Researcher: A phenylalanine on a target loop sits near the edge of this site, with a hydrophobic patch and several arginines close by. The target is a tungstate transport system ATP-binding protein from Anaerosolibacter carboniphilus, and the binder is a 64-residue helical minibinder.

Target: MESIFKINNLMKQFKGKTVLSIDELNIQRGAVTAIIGPSGAGKSTLLSILNGLTTPDGGKILFEDQDISGGIKHGDYNRRSMAMVFQNAVMFQGTVFENIAYGLKLRGMPEHEVKVRVNEVLELIGLKEIAYQKAETISGGEAQRIALARAMVFKPKVLFLDEPTANLDPANVTQIEKLIVHAKEHYGTTVILVTHNMFQAKRLANYTVFMMNGSIVEYGSNEEVFANPSNEKTKLFISGEMIY

Starting binder: MEEKIKLSKEIKKVQKEVEKLIKDEEAKEQVKNFFNIILAMVETAKELKKVLKFLERMKKQLEK

Here is the predicted structure of the unmutated complex.
Amino acid sequence: MESIFKINNLMKQFKGKTVLSIDELNIQRGAVTAIIGPSGAGKSTLLSILNGLTTPDGGKILFEDQDISGGIKHGDYNRRSMAMVFQNAVMFQGTVFENIAYGLKLRGMPEHEVKVRVNEVLELIGLKEIAYQKAETISGGEAQRIALARAMVFKPKVLFLDEPTANLDPANVTQIEKLIVHAKEHYGTTVILVTHNMFQAKRLANYTVFMMNGSIVEYGSNEEVFANPSNEKTKLFISGEMIY
Amino acid sequence: MEEKIKLSKEIKKVQKEVEKLIKDEEAKEQVKNFFNIILAMVETAKELKKVLKFLERMKKQLEK
């Protein structure tokens, strides 16, 4: 069995309105799974629930065969296993180095080990030269690479990426995509990628989930979803022919 | 043991205050997620004091 998440009958309501209704979804360990769909499909809500930031109103979520449906509490090993990167990177006061290092330092990791870990990810993201510049002065694309490095320095089992390249120019998109591939290939990280960029999903993902109106319309390997979709709504969305 | 409980309560209080100062909902969620991860990794009163100090510094900066 290769699923890291097993989701059944998941339901979430906000102010009485159902925003998620998912009968079944299994997310494969060590793969990149893309979640695509129109605005309002429930993609970010699903990420927040899987990441343990939001509790579902019904259903069951297993993470590595452990029930996390009630959420993930402080001190829980499962919390340590997950990291999330948001669309717009928030930089904390301090240098680039400090922004990547904060989590390691706050948990009391020895300073020499912190330096080794942070320098490794700085090399990976190509920003070692600016390690000691103030993070407030860094471009949006650099900030996003730093945020990804900050998440990766913990070596999580699962990396949630919520529109990680939506505001970036092509050169920075390429850099972020290489880092995603690196996490999957070299760390064995399970990546869950929410994106409106269908070319990005096609390039990066092993599996794609197409969502509409809080529900899964289609899920499968990238070949199945992009080349031979079984659902007409999927075909229309991918072709760009879905009319608003 | 009682010190860790008091620190955890104060951290939660300051974390909520920081979140209220952040107007952008996505930024608020990002900060919340960051501290949830950190708090899952720390266990000692010494570590909790570091987290509280960092939160207080962040709060002060946001109040500017």

Modeller: All structures and binding outcomes here are computed, not measured. Each variant is made from the best design so far, the template, and compared with it.

Researcher: Is A27→K, in the binder's second helix, a gain or a loss?

Modeller: A predicted loss. Alanine only grazes target V90, and with lysine no reliable pose emerges. A long, charged side chain may not fit there.

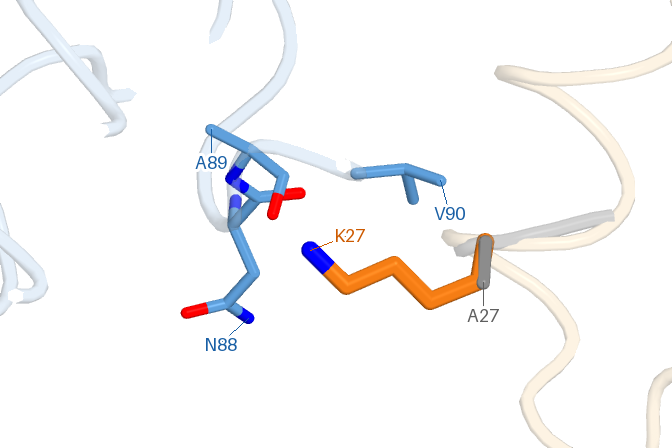
A27→K overlaid on the template's pose near target N88, A89 and V90, with the old side chain gray, the new orange and target residues blue. These views use one predicted model apiece and draw its polar contacts as dashes; the text counts only contacts that most of the models share.

Researcher: Is F34→W, in the same helix, harmful or helpful?

Modeller: Harmful, in the prediction. The phenylalanine rests against target F92. Tryptophan leaves the placement uncertain, perhaps because its double ring is too bulky.

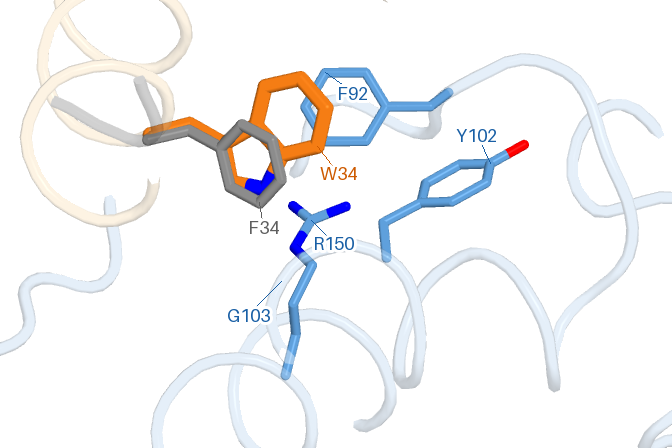
F34→W overlaid on the template's pose near target F92, Y102, G103 and R150.

Researcher: True or false: I38→K, a turn further along, weakens binding.

Modeller: True, as modelled. Isoleucine lies against target G103, L106 and F154. Lysine gives no dependable pose, plausibly because burying a charge in that oily patch is costly.

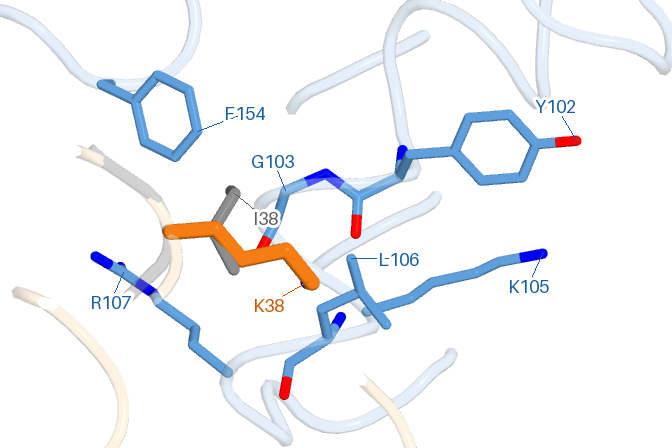
I38→K overlaid on the template's pose near target G103, L106 and F154.

Researcher: How do N33→T and the loop edit V42→W together alter the interaction?

Modeller: It is predicted to diminish. Binder N33 hydrogen-bonds to target N51 and touches L53 and F86, while binder V42 meets target R107. The variant has no convincing pose, and either edit could be responsible.

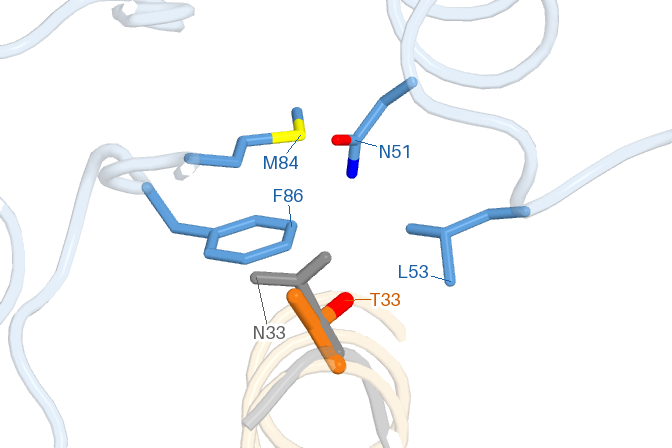
N33→T overlaid on the template's pose near target N51, L53, M84 and F86.

Researcher: Does N33→L alone improve binding?

Modeller: No, computed binding worsens, again without a trustworthy pose. Leucine cannot make the hydrogen bond to target N51, which suggests that asparagine's amide matters.

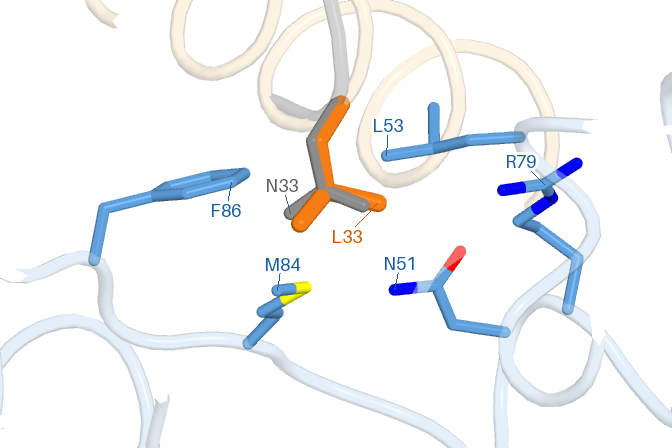
N33→L near target N51, L53 and F86.

Researcher: Are S8→R in the first helix and M58→F in the third a gain or a loss?

Modeller: A predicted gain, and both enter the template. Serine has no steady contact, whereas arginine hydrogen-bonds to target H74. Phenylalanine keeps methionine's contact with target F92 and adds V90, plausibly covering more hydrophobic surface. Neither edit can be credited alone.

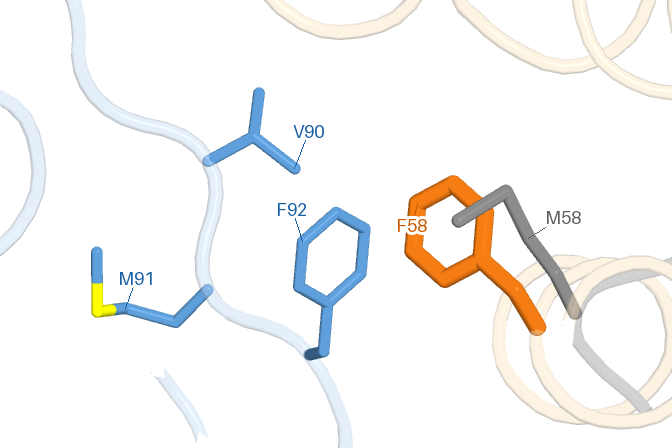
M58→F near target V90, M91 and F92.

Researcher: Is M41→Y, at the end of the second helix, harmful or helpful?

Modeller: Very helpful, by prediction, so it is carried forward. Methionine touches target R80, R107 and F154. Tyrosine gives up F154, keeps both arginines and hydrogen-bonds to R107. Flat rings often lie well against arginine's charged group.

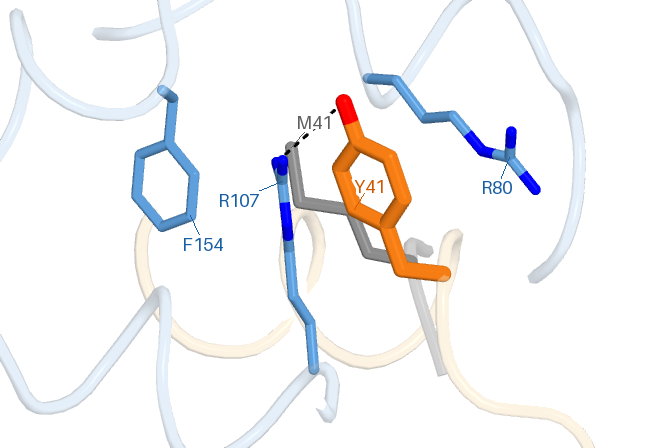
M41→Y near target R80, R107 and F154.

Researcher: True or false: Y41→F weakens binding.

Modeller: False; predicted binding barely shifts, and tyrosine stays. Phenylalanine loses the hydrogen bond but still meets both target arginines, so the ring seems to matter more than the hydroxyl.

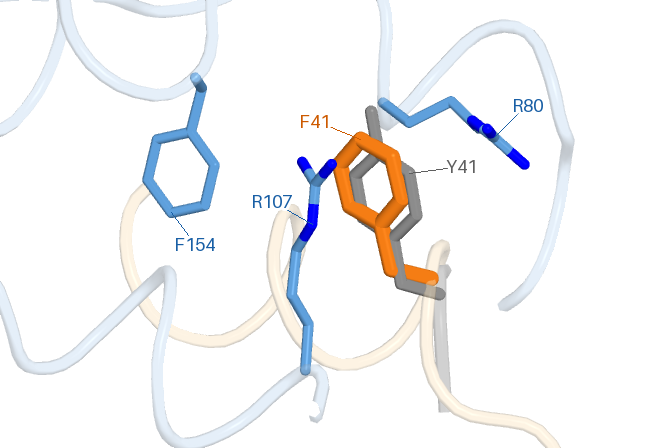
Y41→F near target R80, R107 and F154.

Researcher: How does F54→L, in the third helix, alter the interaction?

Modeller: The modelled interaction is diminished. Phenylalanine spans target F92, Y102 and L106. Leucine no longer reaches L106 and the binder shifts, suggesting it is too small for the space.

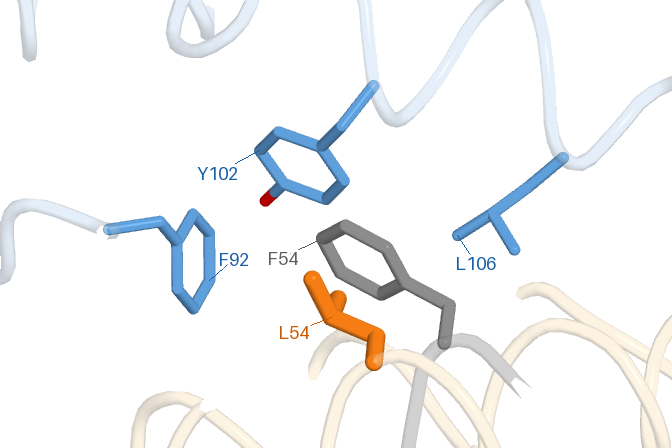
F54→L near target F92, Y102 and L106.

Researcher: Does Y41→L improve binding?

Modeller: No, it is predicted to be far worse. Leucine touches target R80, R107 and F154, as methionine does, and lacks tyrosine's hydrogen bond. Since phenylalanine manages without that bond, the missing ring is the likelier cause.

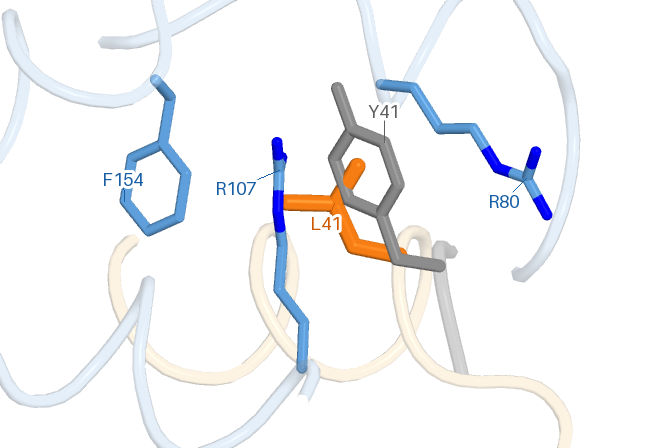
Y41→L near target R80, R107 and F154.

Researcher: Are D24→S in a loop and A40→L in the second helix a gain or a loss?

Modeller: A large predicted loss. Binder D24 hydrogen-bonds to target N88, while binder A40 sits against target R79 and bonds to R80 through its backbone. The variant finds no reliable placement. Serine may be too short or leucine too bulky; the pair cannot tell us which.

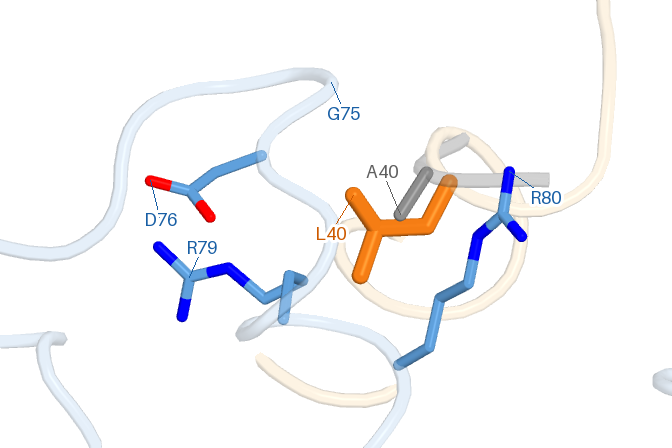
A40→L overlaid on the template's pose near target G75, D76, R79 and R80.

Researcher: Is Q61→N, near the binder's C-terminus, harmful or helpful?

Modeller: Very harmful, as computed. Glutamine hydrogen-bonds to the backbone of target M91 and Q93 and lies against F92 and Q93. Asparagine only brushes Q93. It has the same amide, but one carbon less apparently leaves it out of reach.

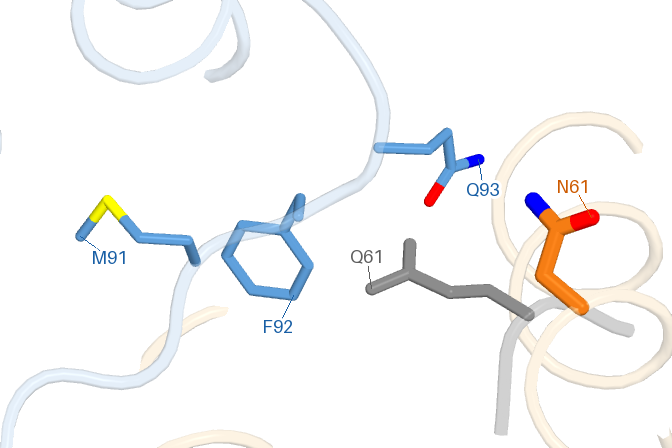
Q61→N near target M91, F92 and Q93.

Researcher: True or false: E26→R, early in the second helix, with F54→Y weakens binding.

Modeller: True, predicted binding is much weaker. Glutamate touches target F86 and sits near the like-charged D162, whereas arginine moves to Q87 and hydrogen-bonds there. Tyrosine keeps target Y102 and L106 but loses F92. The lost aromatic contacts may outweigh the relief from repulsion, though the edits cannot be separated.

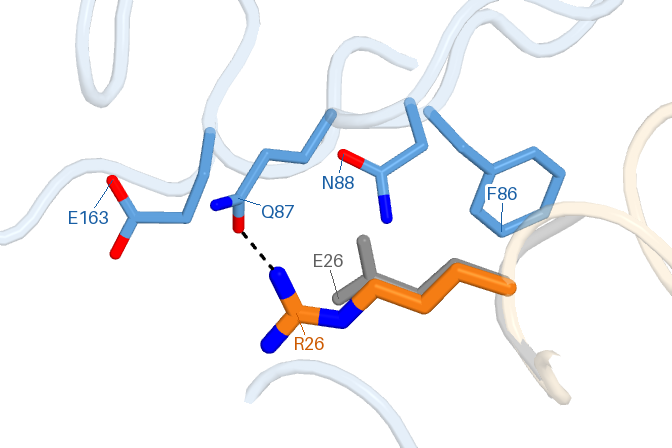
E26→R near target F86, Q87, N88 and E163.

Researcher: How do Q15→R, in the first helix, and Y41→W alter the interaction?

Modeller: It is expected to diminish. Binder position 15 has no lasting contact either way. Tryptophan still meets target R80 and R107, without the hydrogen bond. Its larger ring may fit less well, but an indirect effect of Q15→R remains possible.

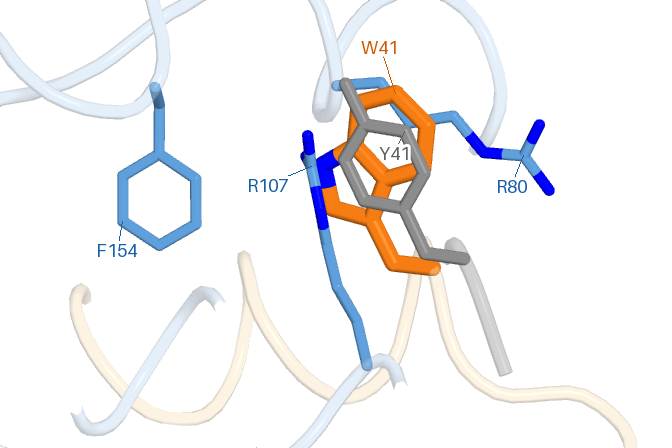
Y41→W near target R80, R107 and F154.

Researcher: Does E29→L, in the second helix, improve binding?

Modeller: Yes, in the prediction, and it joins the template. Glutamate touches target F86, while leucine covers both F86 and L53, and binder K32 now meets L53 too. A nonpolar side chain probably suits these oily neighbours better than a charge.

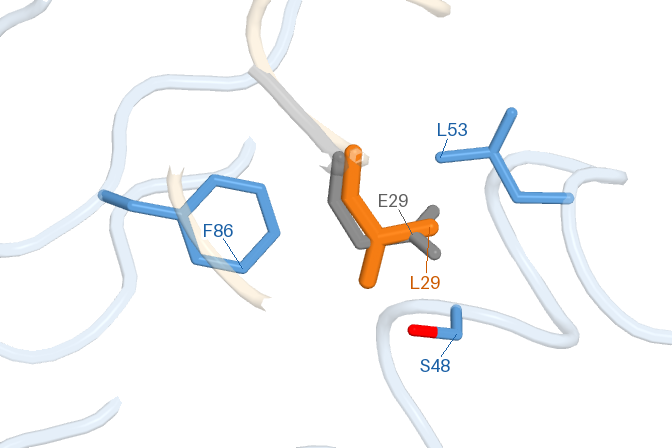
E29→L near target S48, L53 and F86.

Researcher: Are Q30→E beside it and V51→T in the third helix a gain or a loss?

Modeller: Seemingly a wash as modelled, so the template stands. Glutamate keeps glutamine's contact with target F86, trades a hydrogen bond to the N88 backbone for one to the F86 backbone, and forms a salt bridge with R150. Valine and threonine both just skim target L106. Stripping water from the new charge might offset the bridge, or the edits might cancel.

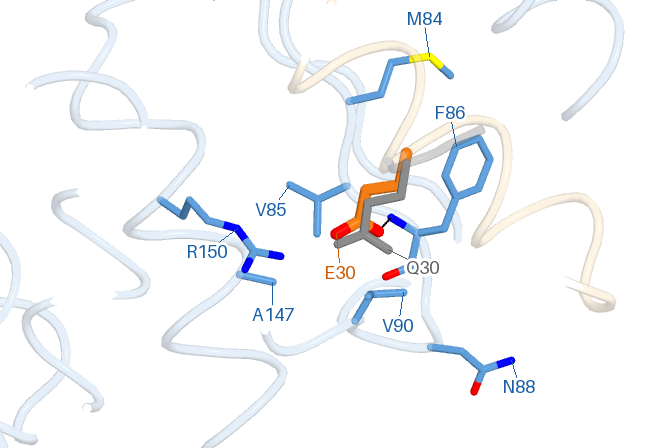
Q30→E near target F86, N88 and R150.

Researcher: Is N36→Y, midway along the second helix, harmful or helpful?

Modeller: Very harmful, by prediction. Asparagine touches target R79. Tyrosine keeps that, adds G52 and L53, and hydrogen-bonds to the G52 backbone. However, binder K32 loses target L53, and binder N33 loses its bond to the target's M82 backbone and its packing against M84. The ring may displace more valuable contacts than it makes.

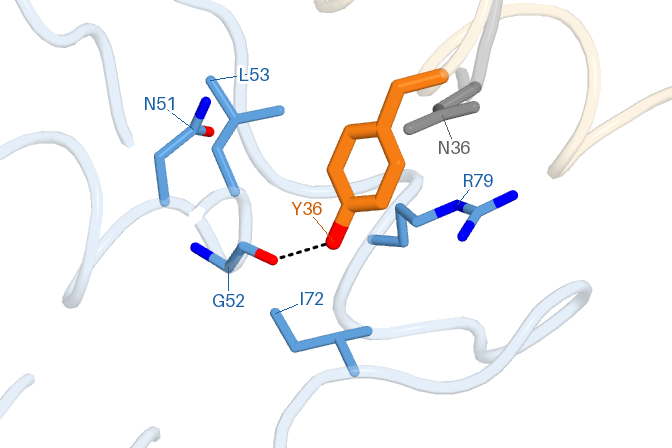
N36→Y near target G52, L53 and R79.

Researcher: Which design comes out best overall?

Modeller: The one carrying S8→R, E29→L, M41→Y and M58→F. It is predicted to bind far better than the start, with a confidently modelled interface.

Final binder: MEEKIKLRKEIKKVQKEVEKLIKDEEAKLQVKNFFNIILAYVETAKELKKVLKFLERFKKQLEK

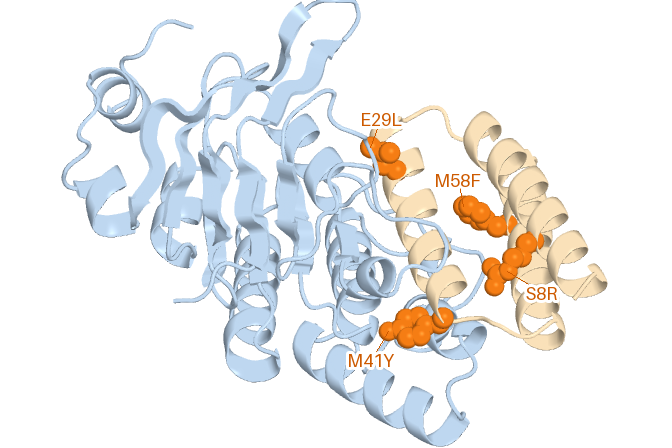
The final complex, with the target pale blue, the binder pale orange and side chains that differ from the start as orange spheres.

Researcher: What does this target want from a binder?

Modeller: The predictions favor a hydrophobic core of well-fitted side chains. Binder F34, I38 and F54 cover the target patch formed by F92, Y102, G103, L106 and F154, with F58 extending to V90, although its benefit appears only alongside R8. Binder position 41 does best with tyrosine or phenylalanine against target R80 and R107, and position 29 with leucine against target L53 and F86.

Around that core, the predictions favor amides that reach the target's backbone: asparagine at binder position 33 for M82 and M84, and glutamine at 61 for M91 and Q93. They disfavor lysine at binder positions 27 and 38, larger rings at 34 and 36, leucine at 33, 41 and 54, and a shorter side chain at 61. An added hydrogen bond or salt bridge does not by itself mean stronger predicted binding.